The target is an AraC-type DNA-binding protein from Balneolaceae, possibly a single domain of it.

Target sequence: MSAESLHISESVERLNANLRQVAQVVEWADLMGYQNPKKFSRRFLRHYAVRPCRMLVSVRLQSIYKLLKAGQYSNFEIARRHSLPDEKALNKFVNYHLGCCPSKLEAMNEDRFEEKMEKFGSKIR

Starting minibinder: MRRRRRWSAEELREEIERFRRRAARLRRRAARSSGGEERGRLEFRAMSAILKLLKARQALEEAEEQ

Predicted starting complex, target first:
């Protein structure tokens, strides 16, 4: 209810716990109790010096990578755990941001994955 | 990162401070960059350091809780 908008410092932890429901900045702002997504974005940028859309994509990709490496879920289940309707949507999401399919992502060691993520970050402002 | 060893609260505080300084350095370098690919790369590396800092902070909170 009330005066419980969460501190911006908790935003990333809350995102990681709610990836089934949060895929867009407006949803993240709502999760944190901000009625105005622009206010959320300004607070986030001031606090982290990173645009929230960039952090959102990074957190989602890192979670997908972690689950792919763990090998406990099907690609369909991984998609559903990240607000994507099916494996086709997961493939599109990973390919759009990283230029490779989930199978390639699963095969990467952490150093290669970090290099891919840095390349993504340098091209999307 | 493999082999899980139990980190003390002191070790976690040192990790948090190390990543804080790294993120700050990277943000300053990005701010002085004229833009383009180099700025984007530095901003992403700063963000990655922030994510590691937050993971360490969560581990510290859990350790201090019990």
């Amino acid at each position: 209810m009330s005066a419980e908008s969460l501190h911006i410092s908790e935003s990333v932890e809350r995102l990681n716990a709610n990836l089934r429901q949060v895929a867009q900045v407006v949803e993240w702002a709502d999760l944190m109790g901000y009625q105005n997504p622009k206010k959320f974005s300004r607070r986030f940028l001031r606090h982290y010096a990173v645009r929230p859309c960039r952090m959102l994509v990074s957190v989602r990709l890192q979670s997908i990578y972690k689950l792919l490496k763990a090998g406990q879920y099907s690609n369909f289940e991984i998609a559903r755990r990240h607000s994507l309707p099916d494996e086709k949507a997961l493939n599109k999401f990973v390919n759009y941001h990283l230029g490779c399919c989930p199978s390639k992502l699963e095969a990467m060691n952490e150093d290669r994955f970090e290099e891919k993520m840095e390349k993504f970050g340098s091209k999307i402002r | 990162m493999r082999r899980r060893r139990r980190w003390s609260a002191e070790e976690l505080r040192e990790e948090i401070e190390r990543f804080r300084r790294r993120a700050a350095r990277l943000r300053r370098r990005a701010a002085r960059s004229s833009g383009g690919e180099e700025r984007g790369r530095l901003e992403f590396r700063a963000m990655s350091a922030i994510l590691k800092l937050l993971k360490a902070r969560q581990a510290l909170e859990e350790a201090e809780e019990q």

All structures and binding outcomes described here come from a prediction model, not from laboratory measurement.

## Trial 1

The first mutation is R to K at position 57, in the binder's second helix, where the arginine has no lasting contact with the target. Predicted binding is essentially unchanged. The lysine also stays clear of the target and keeps the positive charge, so there is probably little to gain or lose. The starting design remains the running best.

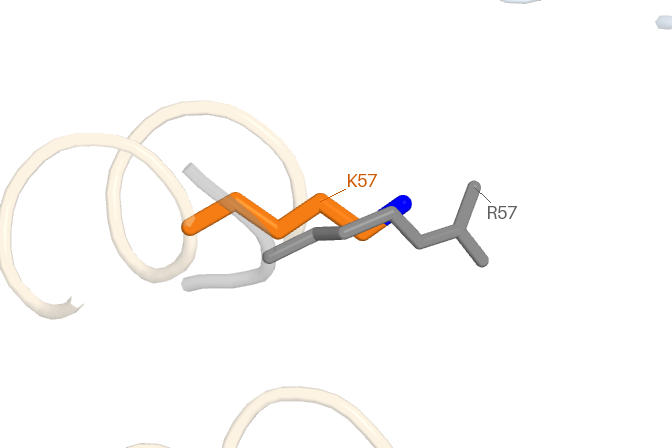
R to K at position 57, with no target residue near enough to draw; close-ups show the old side chain in gray, the new one in orange and target residues in blue. In every panel, a dashed line is a polar contact in that particular model; a bond that most other predictions lack is treated as absent in the text.

## Trial 2

This trial combines M to Y at position 1 with M to R at position 47. Binder M1 lies in a loop and makes no stable contact, while M47, in the second helix, rests against target V50, R54, M55 and S58. The variant is far less likely to bind, by the model, and is dropped. It cannot be placed on the target with confidence. A charge pressed against a partly hydrophobic patch, beside the target's own R54, is the likelier cause, though neither mutation is tested alone.

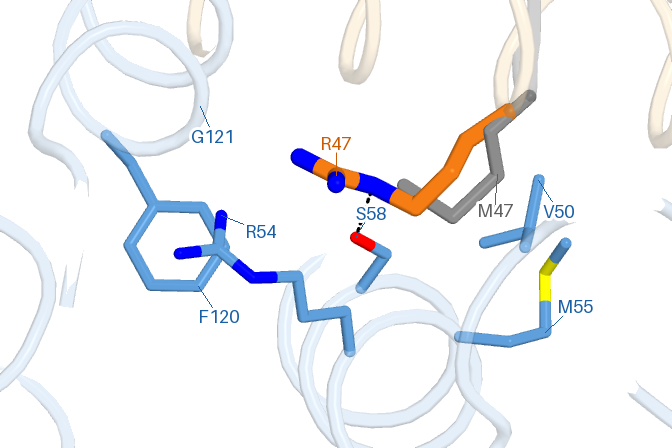
M to R at position 47, with target V50, R54, M55 and S58.

## Trial 3

The mutations are A to F at position 30, in the first helix, and K to L at position 55, in the second. Neither original residue touches the target consistently. The calculation favors neither version, and the running best stands. Binder F30 reaches target A49, and L55 stays out of the interface. Binder E43 gains contacts, including a salt bridge to target R51, while binder R45 and L54 lose their packing on target E118 and V12. These gains and losses may cancel.

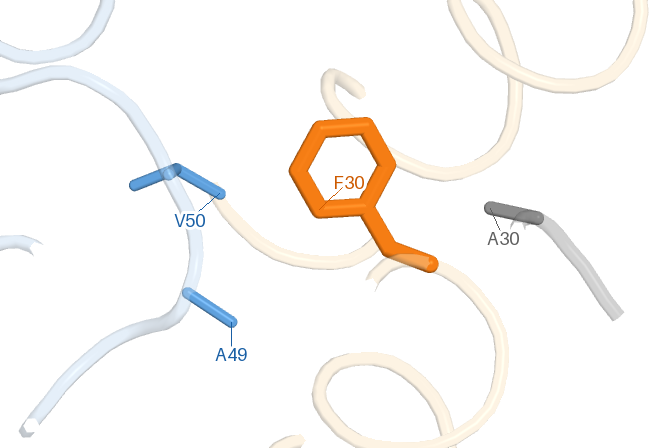
A to F at position 30, beside target A49 and V50.

## Trial 4

Here R to N at position 2 accompanies M to I at position 47. Binder R2 is a loop residue without a regular partner, and M47 lies on target V50, R54, M55 and S58. Predicted binding is improved, and this becomes the running best.

Binder N2 makes no stable contact, while I47 gives up target S58 and keeps the rest. Binder I50 now also meets target M55, L51 meets target V59, and E43 forms a salt bridge with target R51. The compact, branched isoleucine may let the helix settle closer, although a contribution from N2 cannot be excluded.

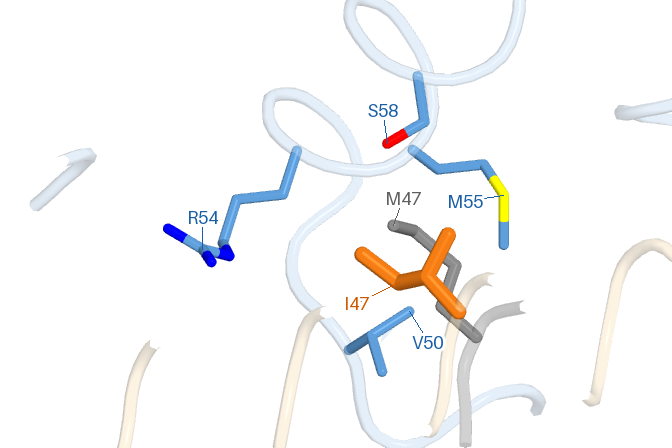
M to I at position 47, with target V50, R54, M55 and S58.

## Trial 5

Both mutations fall in the second helix: F to W at position 44 and L to F at position 51. Binder F44 touches target M117 and G121, and L51 touches target M55 and V59. The pair is predicted to be harmful and is not kept. Binder W44 lies against target M117 and E118, while F51 adds target S58 and Q62 to the leucine's partners. The larger rings may fit less comfortably despite the wider reach of F51, but their effects cannot be separated.

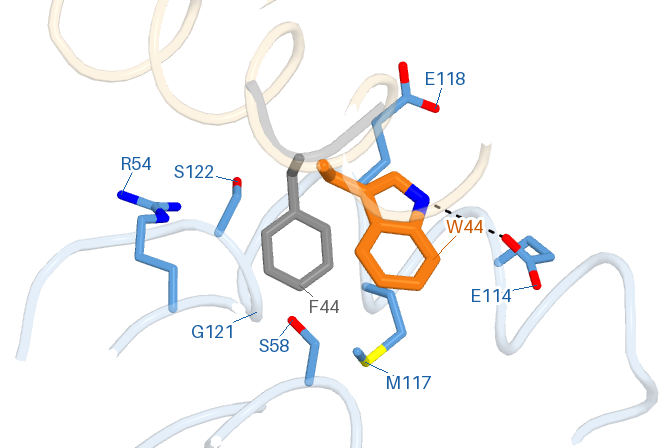
F to W at position 44, with target M117, E118 and G121 among the surrounding residues.

## Trial 6

This trial makes G to Y at position 36 and I to V at position 50, both in the second helix. Binder G36 only grazes target S122, whereas I50 sits against target Y48, V50 and M55. The result is inferior by the score, so the running best is retained. Binder Y36 reaches target R125, but the new valine no longer touches target V50, and binder E43 loses its salt bridge to target R51. Valine is one carbon smaller than isoleucine and may leave this hydrophobic site underfilled.

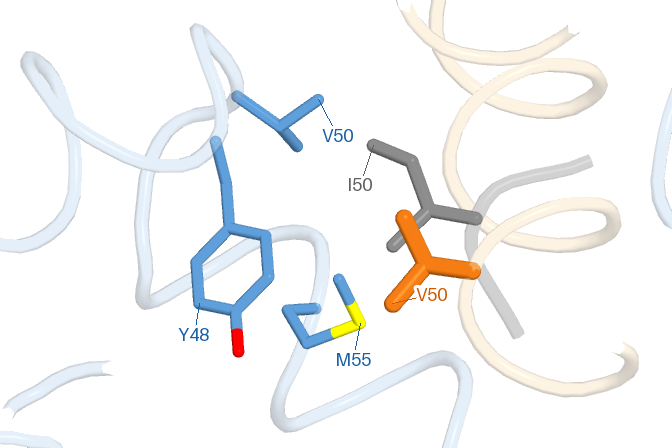
I to V at position 50, against target Y48, V50 and M55.

## Trial 7

I to V at position 50 is now paired with L to R at position 54. Binder I50 contacts target Y48, V50 and M55, and L54, one helical turn along, contacts target V12. Predicted binding is sharply reduced, and both mutations are discarded. The model finds no reliable arrangement for the complex. Shrinking one hydrophobic side chain while replacing its neighbor with a charged one plausibly undermines this end of the interface.

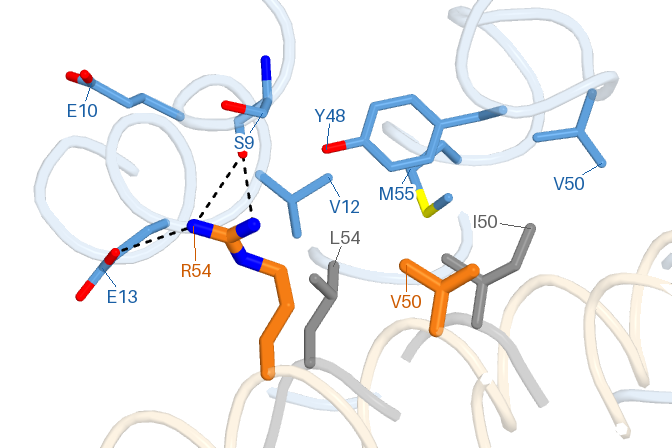
I to V at position 50 and L to R at position 54, with target V12, E13, Y48, V50 and M55.

## Trial 8

The mutations are R to A at position 27 and G to D at position 35. Binder R27, in the first helix, leans on target A49, and G35, in the loop between the helices, has no lasting contact. The calculation strongly favors the variant, which becomes the running best.

Binder A27 still touches target A49 and D35 has no stable partner, so the contacts do not explain the gain. Both mutations make an arginine-rich binder less positive, which might suit a site carrying target R51 and R54. Aspartate could also stabilize the start of the second helix. Neither mutation can be credited individually.

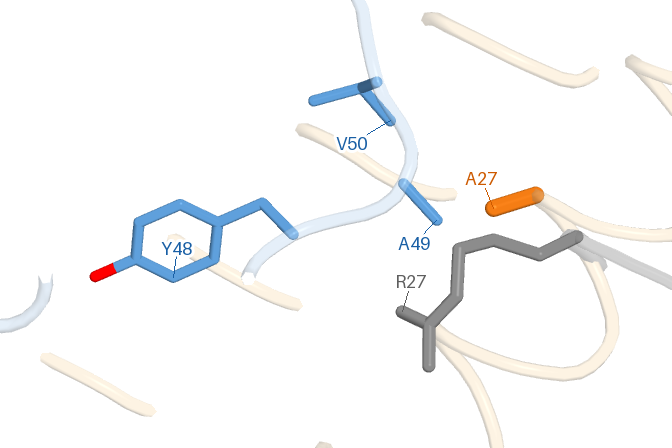
R to A at position 27, near target Y48, A49 and V50.

## Trial 9

G to A at position 40, in the second helix, comes with L to F at position 51. The backbone of binder G40 hydrogen-bonds to target R54, and L51 rests on target M55 and V59. By the model, this design is less likely to bind, and it is set aside.

Binder A40 touches target G121, but the backbone hydrogen bond is gone. F51 again extends to target S58 and Q62. Binder R57 gains a hydrogen bond to the backbone of target S9, while E43 stops packing against target R51. Either added bulk could disturb the seating of the helix. F51 is shared with trial 5, which makes it a suspect without isolating it.

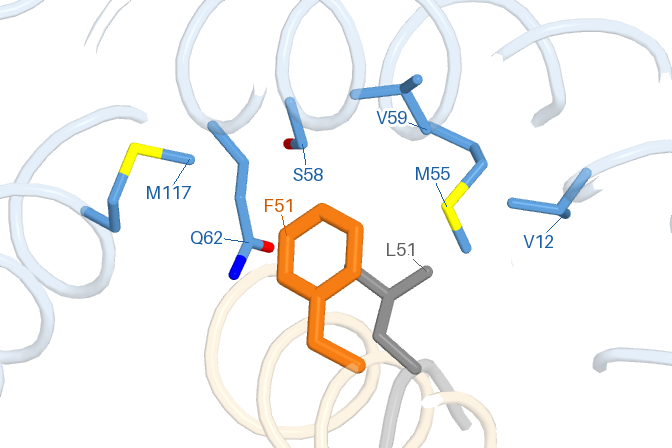
L to F at position 51, with target M55, S58, V59 and Q62.

## Trial 10

Two neighbors change: I to T at position 50 and L to W at position 51. Binder I50 packs against target Y48, V50 and M55, and L51 against target M55 and V59. The combination is predicted to be very harmful and is not carried forward.

Binder T50 loses target V50. W51 leaves target M55, lies against target N16, V59 and Q62, and hydrogen-bonds to Q62. Binder L54 picks up target E13, but E43 loses its packing and backbone hydrogen bond with target R51. The new contacts apparently cannot make up for a poorer hydrophobic fit around target V50 and M55.

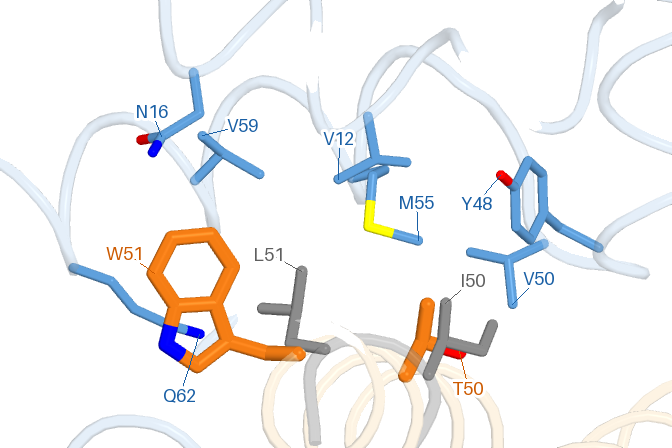
L to W at position 51 and I to T at position 50, with target N16, V50, M55, V59 and Q62.

## Trial 11

This trial makes I to G at position 50 and L to K at position 54. The binder's isoleucine covers target Y48, V50 and M55, and its leucine meets target V12. The variant is far inferior by the score, leaving the running best in place. No trustworthy binding position emerges. Glycine offers no side chain and tends to destabilize helices, while lysine brings a charge to a nonpolar contact, so both probably contribute.

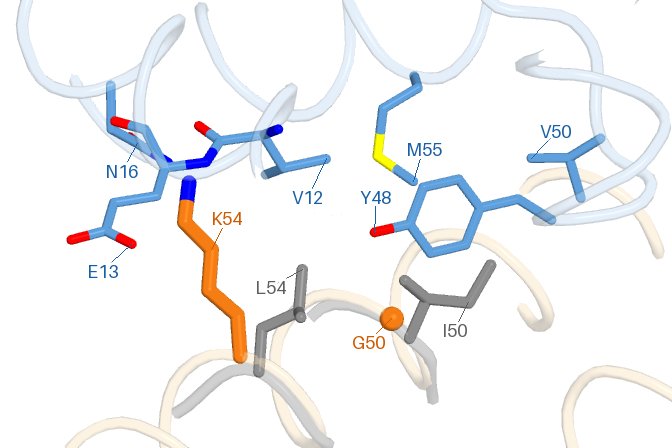
L to K at position 54 and I to G at position 50, overlaid on the earlier design's pose, with target V12, Y48, V50 and M55.

## Trial 12

The single mutation is R to E at position 5, a binder loop residue with no consistent target contact. It is predicted to be harmless but brings no clear gain, and it is not adopted. The glutamate also stays off the target. Since this charge reversal does so little, any charge effect in trial 8 would presumably depend on location.

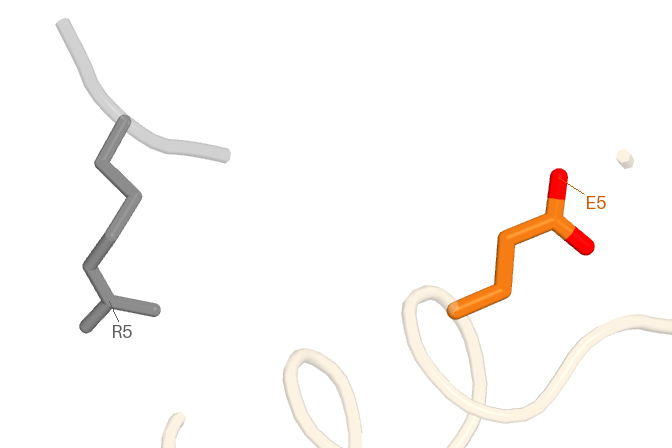
R to E at position 5, with the old binder overlaid on the new pose and no target residue close enough to show.

## Trial 13

A to F at position 30 is tried alone. The alanine, in the binder's first helix, has no stable target partner. The design is about as likely to bind as the running best, by the model, so A30 stays. The ring only brushes target A49, probably burying too little surface to matter.

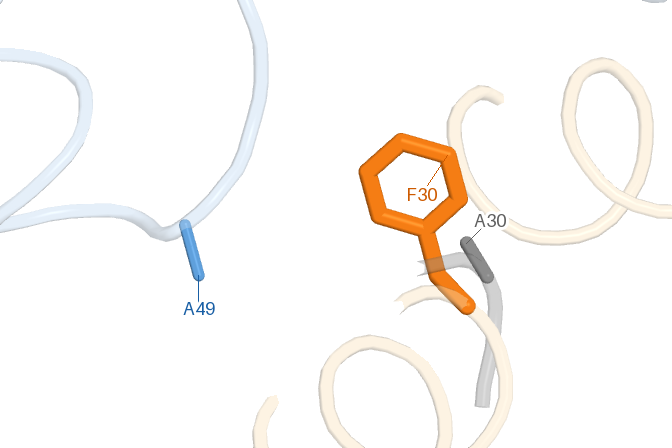
A to F at position 30, beside target A49.

## Trial 14

I to V at position 50 is the only mutation, at the binder residue lying against target Y48, V50 and M55. It is strongly disfavored by the calculation, and the isoleucine is kept. The valine holds on to target Y48 and M55 but falls short of target V50. With nothing else altered, the loss belongs to this small truncation, suggesting that the site needs the full reach of isoleucine.

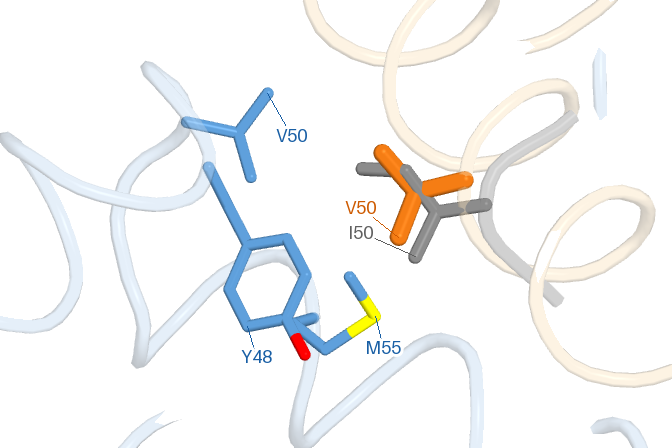
I to V at position 50, with target Y48, V50 and M55.

## Trial 15

The mutations are E to F at position 43 and F to E at position 44. Binder E43 packs against target V50, R51 and R54, forms salt bridges with both arginines and hydrogen-bonds to the backbone of R51. F44 lies on target M117 and E118. Predicted binding is greatly reduced, and the exchange is rejected.

The binder shifts, leaving F43 on target A49 and V50, and E44 on target G121. The polar contacts of E43 vanish, as do the hydrogen bond from binder G40 to target R54, the salt bridge from binder R45 to target E118, and the contact of binder I50 with target V50. New contacts farther along, including a salt bridge from binder R57 to target E13, do not compensate. The exchange likely mismatches both sites, taking an acid from the target's arginines and placing one near its M117 and E118.

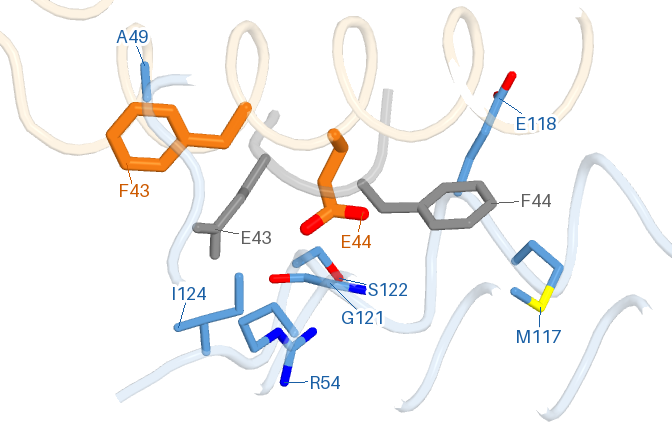
F to E at position 44 and E to F at position 43, with target A49, R54, M117, E118 and G121.

## Trial 16

This trial makes F to I at position 44, where the binder's ring contacts target M117 and E118. The variant is superior by the score and takes over as the running best. Binder I44 keeps target M117 and trades E118 for F120 and G121. The gain comes even though binder R45 loses its salt bridge to target E118. A compact aliphatic side chain seems to nestle into this hydrophobic spot better than a ring, consistent with the result for tryptophan in trial 5.

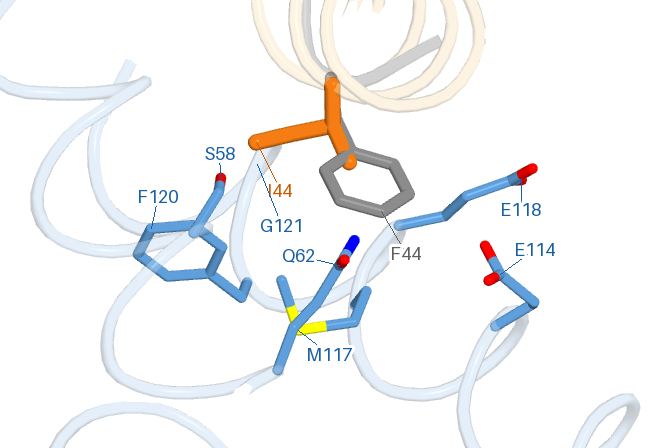
F to I at position 44, with target M117, E118, F120 and G121.

## Trial 17

G to E at position 36 is combined with I to N at position 50. Binder G36 just skims target R125, and I50 rests on target Y48, V50 and M55. The model rates the design much less likely to bind, and neither mutation is kept.

Binder E36 finds no lasting partner, and N50 retains only target Y48. Binder I44 gains target E118, but L51 slips off target M55, and E43 loses its packing and backbone hydrogen bond with target R51. As with the other replacements at position 50, lost hydrophobic bulk is the likely cause, although E36 may contribute.

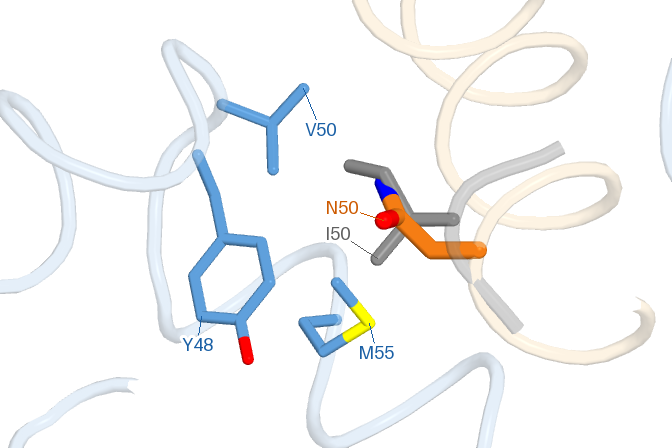
I to N at position 50, with target Y48, V50 and M55.

## The final design

The best design overall comes from trial 16. It carries R to N at position 2, R to A at position 27, G to D at position 35, F to I at position 44 and M to I at position 47. By the model, it is far more likely to bind than the starting design, and its interface is predicted with confidence.

Final sequence: MNRRRRWSAEELREEIERFRRRAARLARRAARSSDGEERGRLEIRAISAILKLLKARQALEEAEEQ

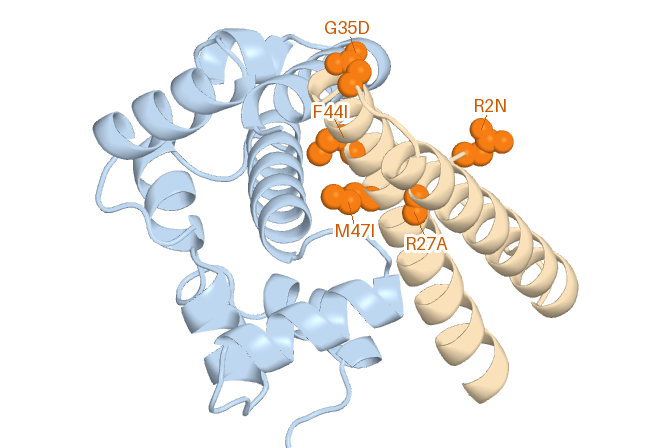
The final complex, with the target in pale blue, the binder in pale orange and side chains that differ from the start as orange spheres.

## What this target wants

The predictions favor a stripe of medium-sized aliphatic side chains along the binder's second helix. I44 meets target M117, F120 and G121, and I47 meets target V50, R54 and M55. I50 spans target Y48, V50 and M55, L51 covers target M55 and V59, and L54 reaches target V12. Isoleucine has the clearest support at positions 44 and 50, where single mutations isolate its effect.

Beside this stripe, the model favors an acid at binder position 43, paired with target R51 and R54. Binder E37 and R45 add peripheral contacts with target S122 and E118. A27 and D35 are favored as a pair, for reasons the contacts leave open, while the substitutions tried at positions 5, 30 and 57 matter little.

The calculations argue most firmly against a smaller or more polar side chain at position 50. They also disfavor designs with charges at positions 44, 47 or 54, tryptophan at 44, aromatic rings at 51, or alanine in place of G40, though each was tried only alongside another mutation. Against this target, predicted binding appears to depend more on a close hydrophobic fit than on larger side chains that touch more residues.